Student: The target is a carrier domain-containing protein from Actinomycetes: MTEMIEDTIQEMTIEWATYLLDEPDVTLEDNFVDCGGHSILALRMNRLAKEQWGTEYNLAVLLESDLAAAADDLASRLAR

The starting binder is an antibody Fv: VH: QITLKESGPTLVKPTQTLTLTCTVSGFSLTDYAVHWIRQPPGKALEWLGVIYVDGSTDYNAAFMSRLTITKDNSKNQVVLTMNNMDPVDTATYYCARAIPGTYAFAYWGQGTLVTVSS VL: DIQMTQSPSSLSASVGDRVTITCKASQDILIELAWYQQKPGKAPKLLIYDASTRATGVPDRFSGSGYGTDFTFTISSLQPEDIATYFCQQEYSLPLTFGQGTKLEIK

Folding the sequences together gives this model.
């Protein structure tokens, strides 16, 4: 079901953001930039996503919205 | 211990199809992408393509019309198929794995030389 | 496609010398650059990635720097075992592209 892949994408988004930002308390309600993210770290997020699912986050969403929105946008593109 | 090993024919005639197999050990194809890279004798390396964990692929546009990469996760095998071989395709062919989050290749197979000759 | 221009194409130096090789990208690639060593008949060995990070097990004499389009690889004190061809690779976008290499020889 699409719900299972969506949950997995959200879980891995948190895992990758936690690792890259060196921030143990990252949640889906957090914004990547507010937690210390920048363009090089966003590129690393996209390399990890690309390796796992063959596609990348939308950078505008990743930088401007919360991590839930970034993960959900990625999930919607995989579902197509 | 992470290893990759290329296997397949060493001599191919022009117009024939090349099939190479990369057998991996020490990691799972369900966890990591695998890339194919070749090196013509005395020339720079050329990136051919990649197969990702989910089975999707990206190919270098220069080879895309005749290149296919597939895998079998249970056999730890990644397969390169290149149609319509030409003498200019003579090269050493490598499979490689990158450091996660990068396109920097920390792990390479030993390479296999494929000669395309009449 | 991003072109990688490497210089010099060949270099002759003595043991103990500082060796410098440069790589220029045709567009901004941030820090997305790797350096490899390749000996005849062998697969490439990763030395440096992300412009300046040494790969595991690589001796301290190997270093890299740069940002944007201009990158430098340095061997601080050349050793006899460092005879090889060295080349850069951009990590920024597909297709991945490589410099044509610098052949390093010992005088």
């Amino acid at each position: 079901m699409t719900e299972m892949i969506e949950d997995t994408i959200q879980e891995m988004t948190i895992e990758w953001a936690t690792y890259l930002l060196d921030e143990p308390d990252v949640t889906l309600e957090d914004n990547f930039v507010d937690c210390g993210g920048h363009s090089i770290l966003a590129l690393r997020m996209n390399r990890l996503a690309k390796e796992q699912w063959g596609t990348e986050y939308n950078l505008a969403v990743l930088l401007e919205s919360d991590l839930a929105a970034a993960a959900d946008d990625l999930a919607s593109r995989l579902a197509r | 211990q992470i290893t990759l090993k290329e296997s397949g024919p060493t001599l191919v005639k022009p117009t024939q199809t090349l099939t190479l197999t990369c057998t991996v050990s020490g990691f799972s194809l369900t966890d990591y992408a695998v890339h194919w890279i070749r090196q013509p004798p005395g020339k720079a390396l050329e990136w051919l393509g990649v197969i990702y964990v989910d089975g999707s692929t990206d190919y270098n546009a220069a080879f895309m019309s005749r290149l296919t990469i597939t895998k079998d996760n249970s056999k730890n095998q990644v397969v390169l198929t290149m149609n319509n071989m030409d003498p200019v395709d003579t090269a050493t062919y490598y499979c490689a794995r990158a450091i996660p989050g990068t396109y920097a290749f920390a792990y390479w197979g030993q390479g296999t030389l494929v000669t395309v000759s009449s | 496609d991003i072109q990688m221009t490497q210089s010099p194409s060949s270099l002759s130096a003595s043991v103990g010398d500082r060796v410098t090789i440069t790589c220029k990208a045709s567009q901004d690639i941030l820090i997305e650059l790797a350096w490899y060593q390749q000996k005849p008949g062998k697969a490439p060995k990763l030395l440096i990635y992300d412009a300046s990070t040494r790969a595991t097990g690589v001796p301290d004499r190997f270093s890299g720097s740069g940002y944007g389009t201009d990158f430098t690889f340095t061997i601080s004190s050349l050793q006899p075992e460092d005879i090889a061809t060295y080349f850069c690779q951009q990590e920024y976008s597909l297709p991945l592209t490589f410099g044509q290499g610098t052949k390093l020889e010992i005088k």

Where do they meet?

Tutor: Mostly along a helical stretch of the target. Its R44 forms salt bridges with light-chain E32 and D50, while its R47 meets heavy-chain Y103 and the backbone of light-chain E91 and Y92. Further along, target K50 through G54 face CDR-H1 and CDR-H2. Numbering runs sequentially along each chain, without an antibody scheme. All structures and outcomes here are predictions, untested by experiment.

Student: What does light-chain Y92Q do?

Tutor: Predicted affinity stays about level, so the starting design remains the template, the best design so far. This residue hydrogen-bonds to target R47 through its backbone, which glutamine does too. Light-chain E32 loses its packing against target L43, at no evident cost.

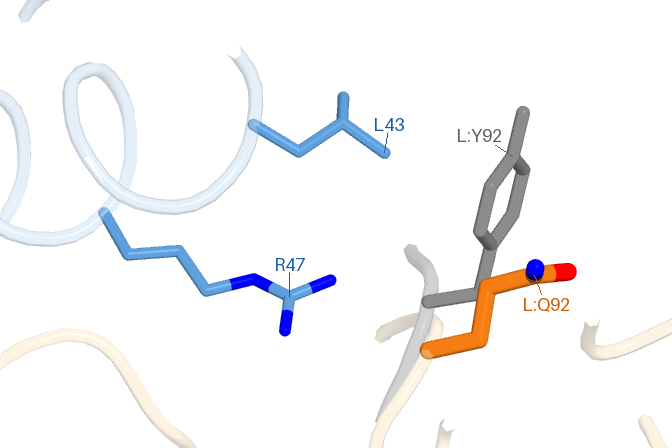
Light-chain Y92Q near target L43 and R47, with the old side chain gray, the new one orange and target residues blue. Only one of the repeated predictions is pictured each time, with dashes for its possible hydrogen bonds; a bond that most other predictions lack is treated as absent in the text.

Student: And heavy-chain Y103F?

Tutor: It comes out behind in the prediction. This CDR-H3 tyrosine lies against target R47, whereas the mutant cannot be placed reliably on the target. Only the hydroxyl is removed, which suggests that a polar tip helps beside this charged surface.

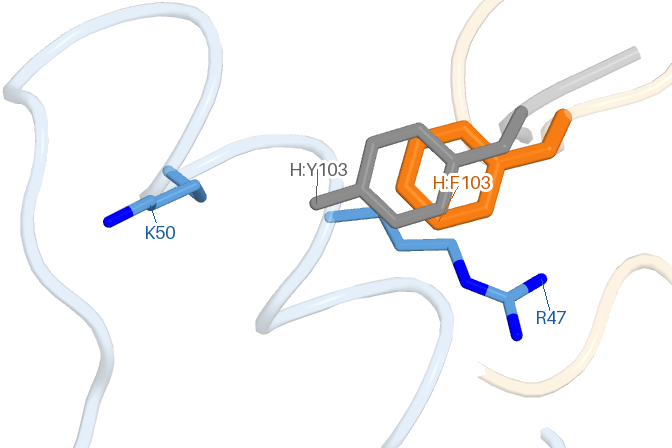
Heavy-chain Y103F beside target R47 and K50.

Student: What about heavy-chain Y32E with heavy-chain S56A?

Tutor: Predicted affinity decreases sharply. In the template, Y32 only grazes target E51, and S56 grazes target W53 and G54. The mutant has no dependable binding geometry. The new glutamate might repel E51, but the two mutations cannot be judged separately.

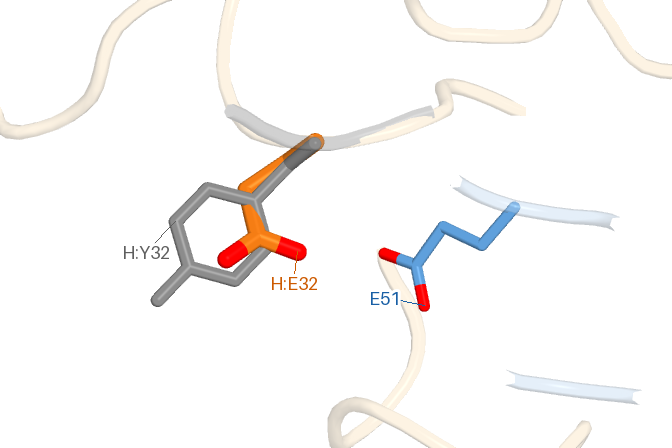
Heavy-chain Y32E beside target E51.

Student: How does heavy-chain Y103E fare?

Tutor: It falls far behind in the prediction. Glutamate could in principle pair with target R47, yet no convincing complex emerges. Arginine's flat guanidinium group often rests against aromatic rings, so this position probably benefits from both the ring and the hydroxyl of tyrosine.

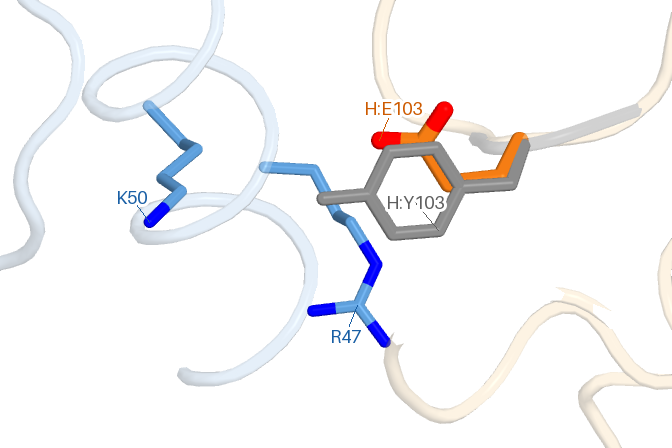
Heavy-chain Y103E laid onto the template's pose, with target R47 and K50.

Student: Suppose light-chain D50I is combined with light-chain Y92R?

Tutor: There is a large decrease in predicted affinity, and the mutant's placement is uncertain. Isoleucine cannot keep D50's salt bridge to target R44, and the new arginine would bring positive charge near target R47. Either could be responsible.

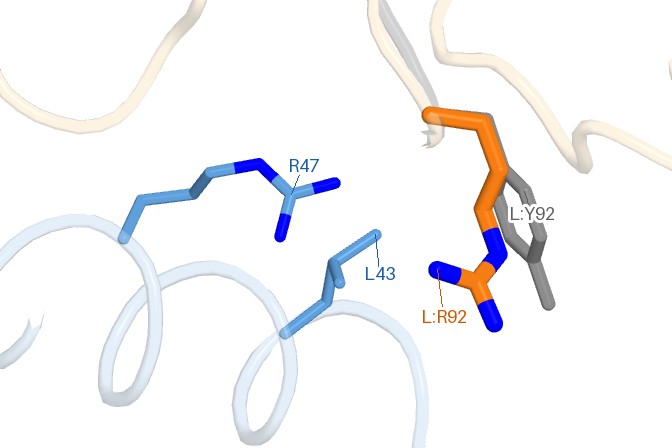
Light-chain Y92R superimposed on the template's pose, with target L43 and R47.

Student: What happens with heavy-chain Y52R?

Tutor: The prediction puts it far behind. This CDR-H2 tyrosine covers target K50, E51 and G54, where the helix ends. With arginine, no trustworthy arrangement appears. A flexible, charged side chain probably replaces that broad ring poorly, especially next to a lysine.

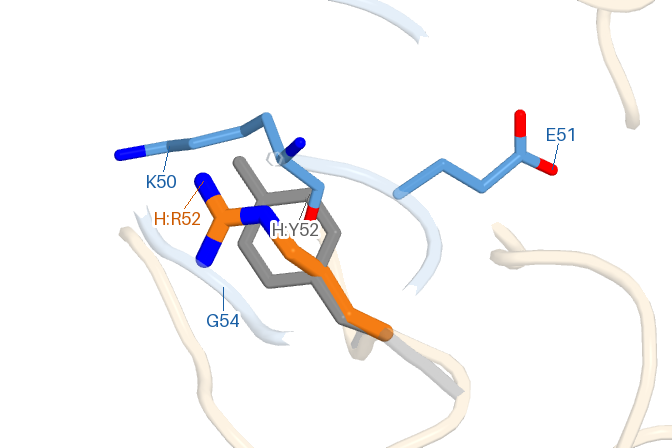
Heavy-chain Y52R laid onto the template's pose, with target K50, E51 and G54.

Student: And next door, heavy-chain V53L?

Tutor: Predicted affinity decreases. Valine nestles against target E51 and Q52 and makes a backbone-to-backbone hydrogen bond with E51. The mutant's contacts are too uncertain to read, but a longer side chain may not fit where the backbones approach so closely.

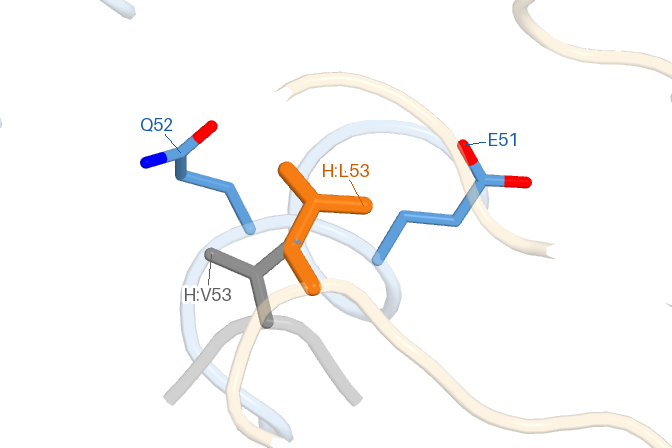
Heavy-chain V53L beside target E51 and Q52.

Student: What does heavy-chain G101A do?

Tutor: Predicted affinity increases greatly, and this mutant becomes the template. The CDR-H3 glycine only skims target R44, R47, L48 and E51, while alanine packs against R44 and L48. Heavy-chain D54 also gains packing with target Q52. The added methyl probably fills a small gap, and it may steady the loop, since alanine allows fewer backbone conformations.

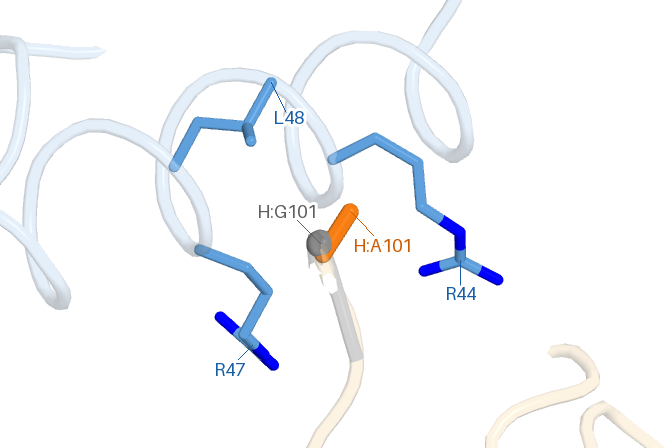
Heavy-chain G101A among target R44, R47 and L48.

Student: How about light-chain D50H plus light-chain L94T?

Tutor: That pair comes out far behind in the prediction. Histidine still hydrogen-bonds to target R44 and rests against it, but the salt bridge is gone. Threonine also gives up leucine's faint touch on target K50. Losing the charge pair is a plausible cause, though neither mutation is isolated.

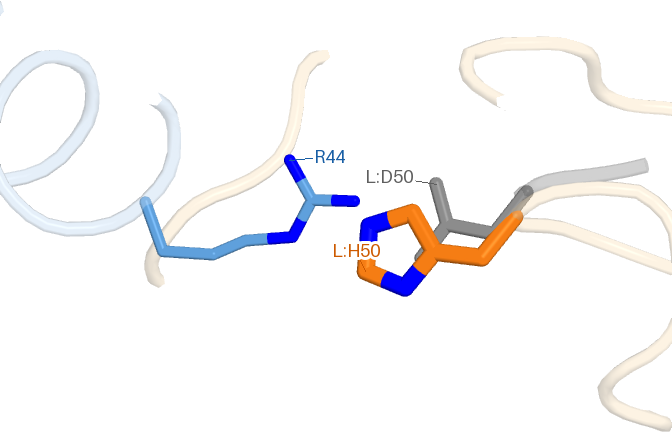
Light-chain D50H beside target R44.

Student: And heavy-chain D54N?

Tutor: It comes out ahead in the prediction and joins G101A in the template. Both residues make a backbone hydrogen bond with target Q52 and lie against target W53. Asparagine loses the packing with Q52 but adds a hydrogen bond to W53's backbone. Its amide can donate a hydrogen bond, unlike charged aspartate, which may explain the gain.

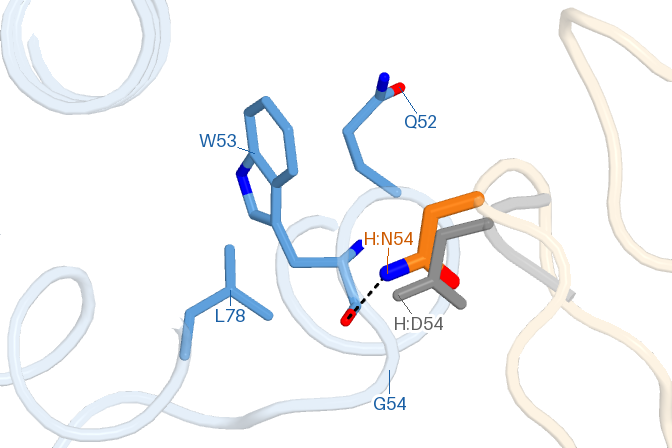
Heavy-chain D54N with target Q52, W53, G54 and L78.

Student: What if heavy-chain N54D comes with light-chain D50A?

Tutor: Predicted affinity decreases, so the template keeps its asparagine. The reversal removes the hydrogen bond to target W53's backbone, and alanine hardly reaches target R44, where D50 makes a salt bridge. Since aspartate at heavy-chain 54 already trails asparagine, the share due to D50A is unclear.

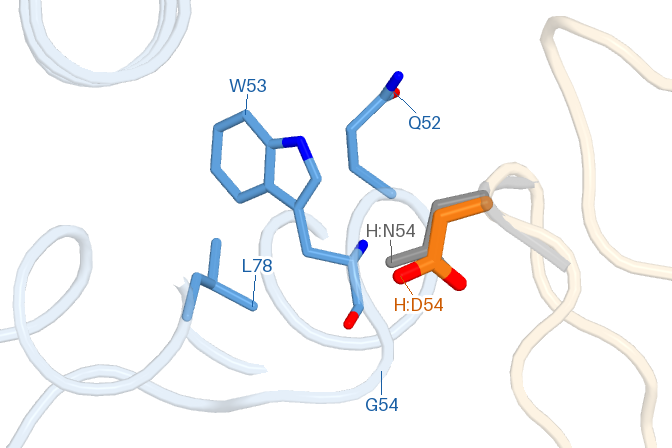
Heavy-chain N54D with target Q52, W53, G54 and L78.

Student: How does heavy-chain V53E compare?

Tutor: It lands far behind in the prediction, without a reliable docked structure. Valine's snug contact with target E51 and Q52 would give way to an acid beside an acid. Together with the leucine result, this suggests that extra length is unwelcome and negative charge adds to the penalty.

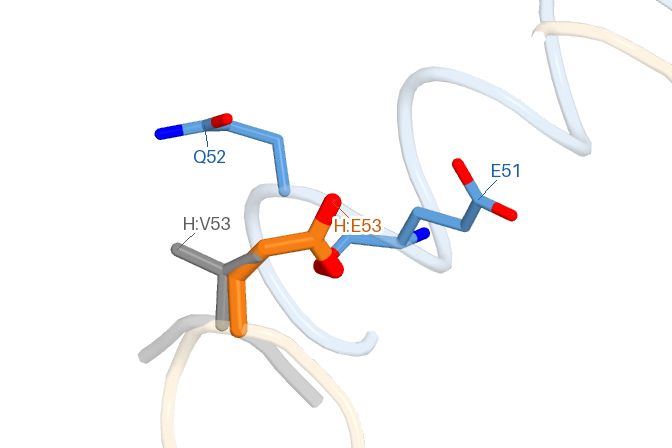
Heavy-chain V53E beside target E51 and Q52.

Student: What about heavy-chain A33Y?

Tutor: Predicted affinity decreases steeply. This CDR-H1 alanine sits against target E51 and hydrogen-bonds to it through the backbone. The mutant has no well-defined placement, probably because so close an approach leaves no room for a ring.

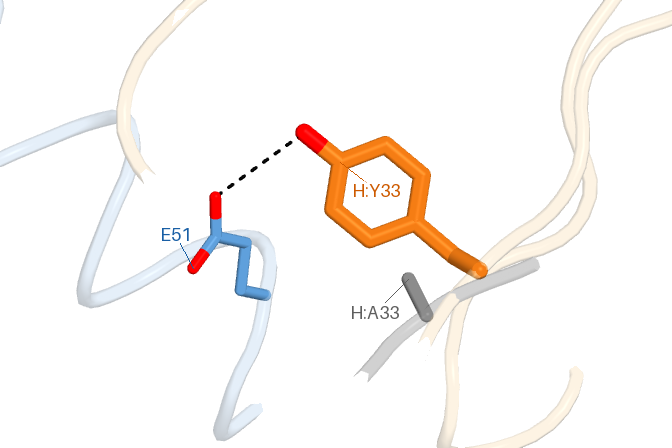
Heavy-chain A33Y beside target E51.

Student: And light-chain E91R?

Tutor: The prediction places it far behind. The backbone hydrogen bond to target R47 survives, but the new arginine sits close to the positive charges of target R44 and R47. Light-chain E32 gains a salt bridge to R47, apparently too little to offset the repulsion.

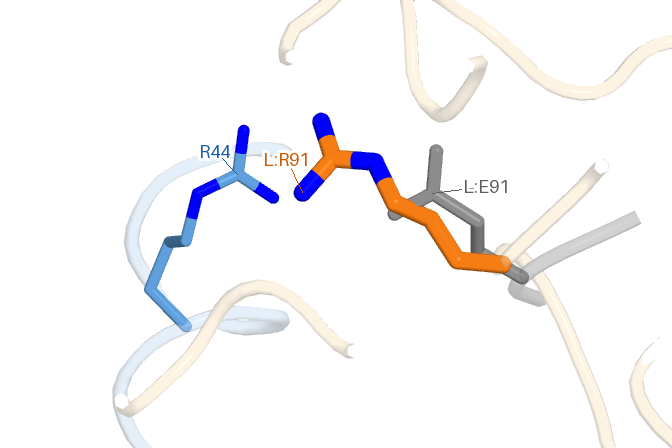
Light-chain E91R beside target R44.

Student: What comes of heavy-chain Y32K with heavy-chain P100K?

Tutor: Predicted affinity increases, and both enter the template. Proline has no consistent target contact, whereas K100 packs against target Y19 and L48, presumably using the hydrocarbon part of its side chain. K32 only brushes target E51, as tyrosine does. The new packing points toward position 100, but neither mutation appears alone, so the gain belongs to the pair.

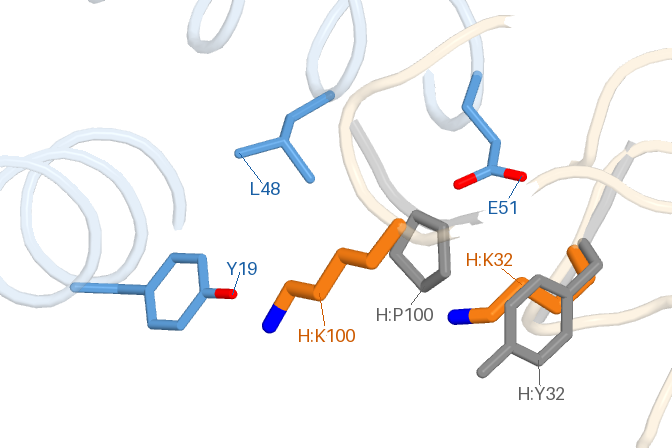
Heavy-chain P100K and Y32K with target Y19, L48 and E51.

Student: How does heavy-chain A101I do?

Tutor: It comes out far behind in the prediction, and alanine stays. Alanine fits against target R44 and L48, while isoleucine yields no credible complex. With glycine also behind alanine, the space seems to suit about one methyl group.

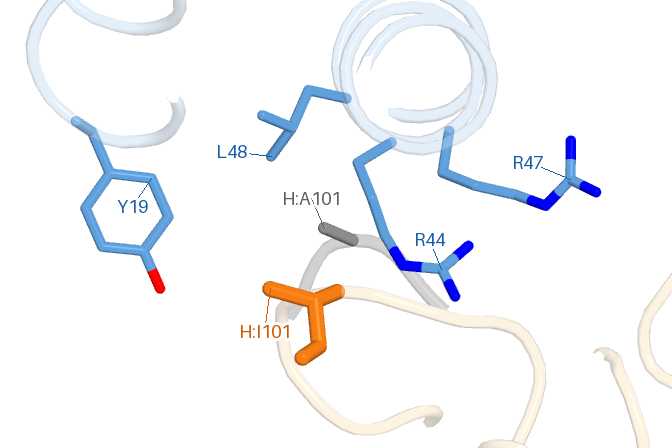
Heavy-chain A101I laid onto the template's pose, with target Y19, R44, R47 and L48.

Student: Which design is best overall?

Tutor: The one carrying heavy-chain Y32K, D54N, P100K and G101A, with the light chain unchanged. It is far ahead of the start in the prediction, and its interface is modelled with confidence.

Its sequence is: VH: QITLKESGPTLVKPTQTLTLTCTVSGFSLTDKAVHWIRQPPGKALEWLGVIYVNGSTDYNAAFMSRLTITKDNSKNQVVLTMNNMDPVDTATYYCARAIKATYAFAYWGQGTLVTVSS VL: DIQMTQSPSSLSASVGDRVTITCKASQDILIELAWYQQKPGKAPKLLIYDASTRATGVPDRFSGSGYGTDFTFTISSLQPEDIATYFCQQEYSLPLTFGQGTKLEIK

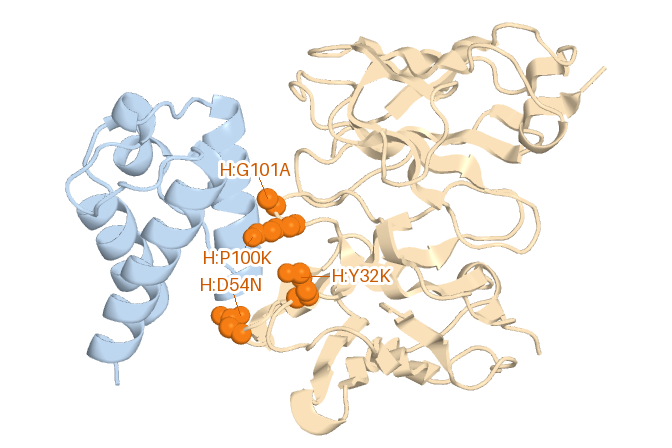
The whole final complex, with the target pale blue, the binder pale orange and side chains that differ from the start as orange spheres.

Student: So what does this target want from a binder?

Tutor: Around target R44 and R47, the predictions favor acidic light-chain residues: E32 and D50 for salt bridges, and E91 over arginine. They also favor heavy-chain Y103 against R47, hydroxyl included. Light-chain 92 bonds through its backbone and accepts tyrosine or glutamine.

Around target K50 through G54, they favor compact heavy-chain A33 and V53, the ring of heavy-chain Y52, and an amide at heavy-chain 54 that reaches the target backbone. Heavy-chain D58 pairs with target K50, though no mutant probes it. Near target L48, they favor alanine at heavy-chain 101 and lysine at heavy-chain 100, the latter seen only alongside heavy-chain K32.

They disfavor bulk at heavy-chain 33, 53 and 101, glutamate at heavy-chain 53, loss of the rings at heavy-chain 52 and 103, and positive charge facing the target's R44 and R47.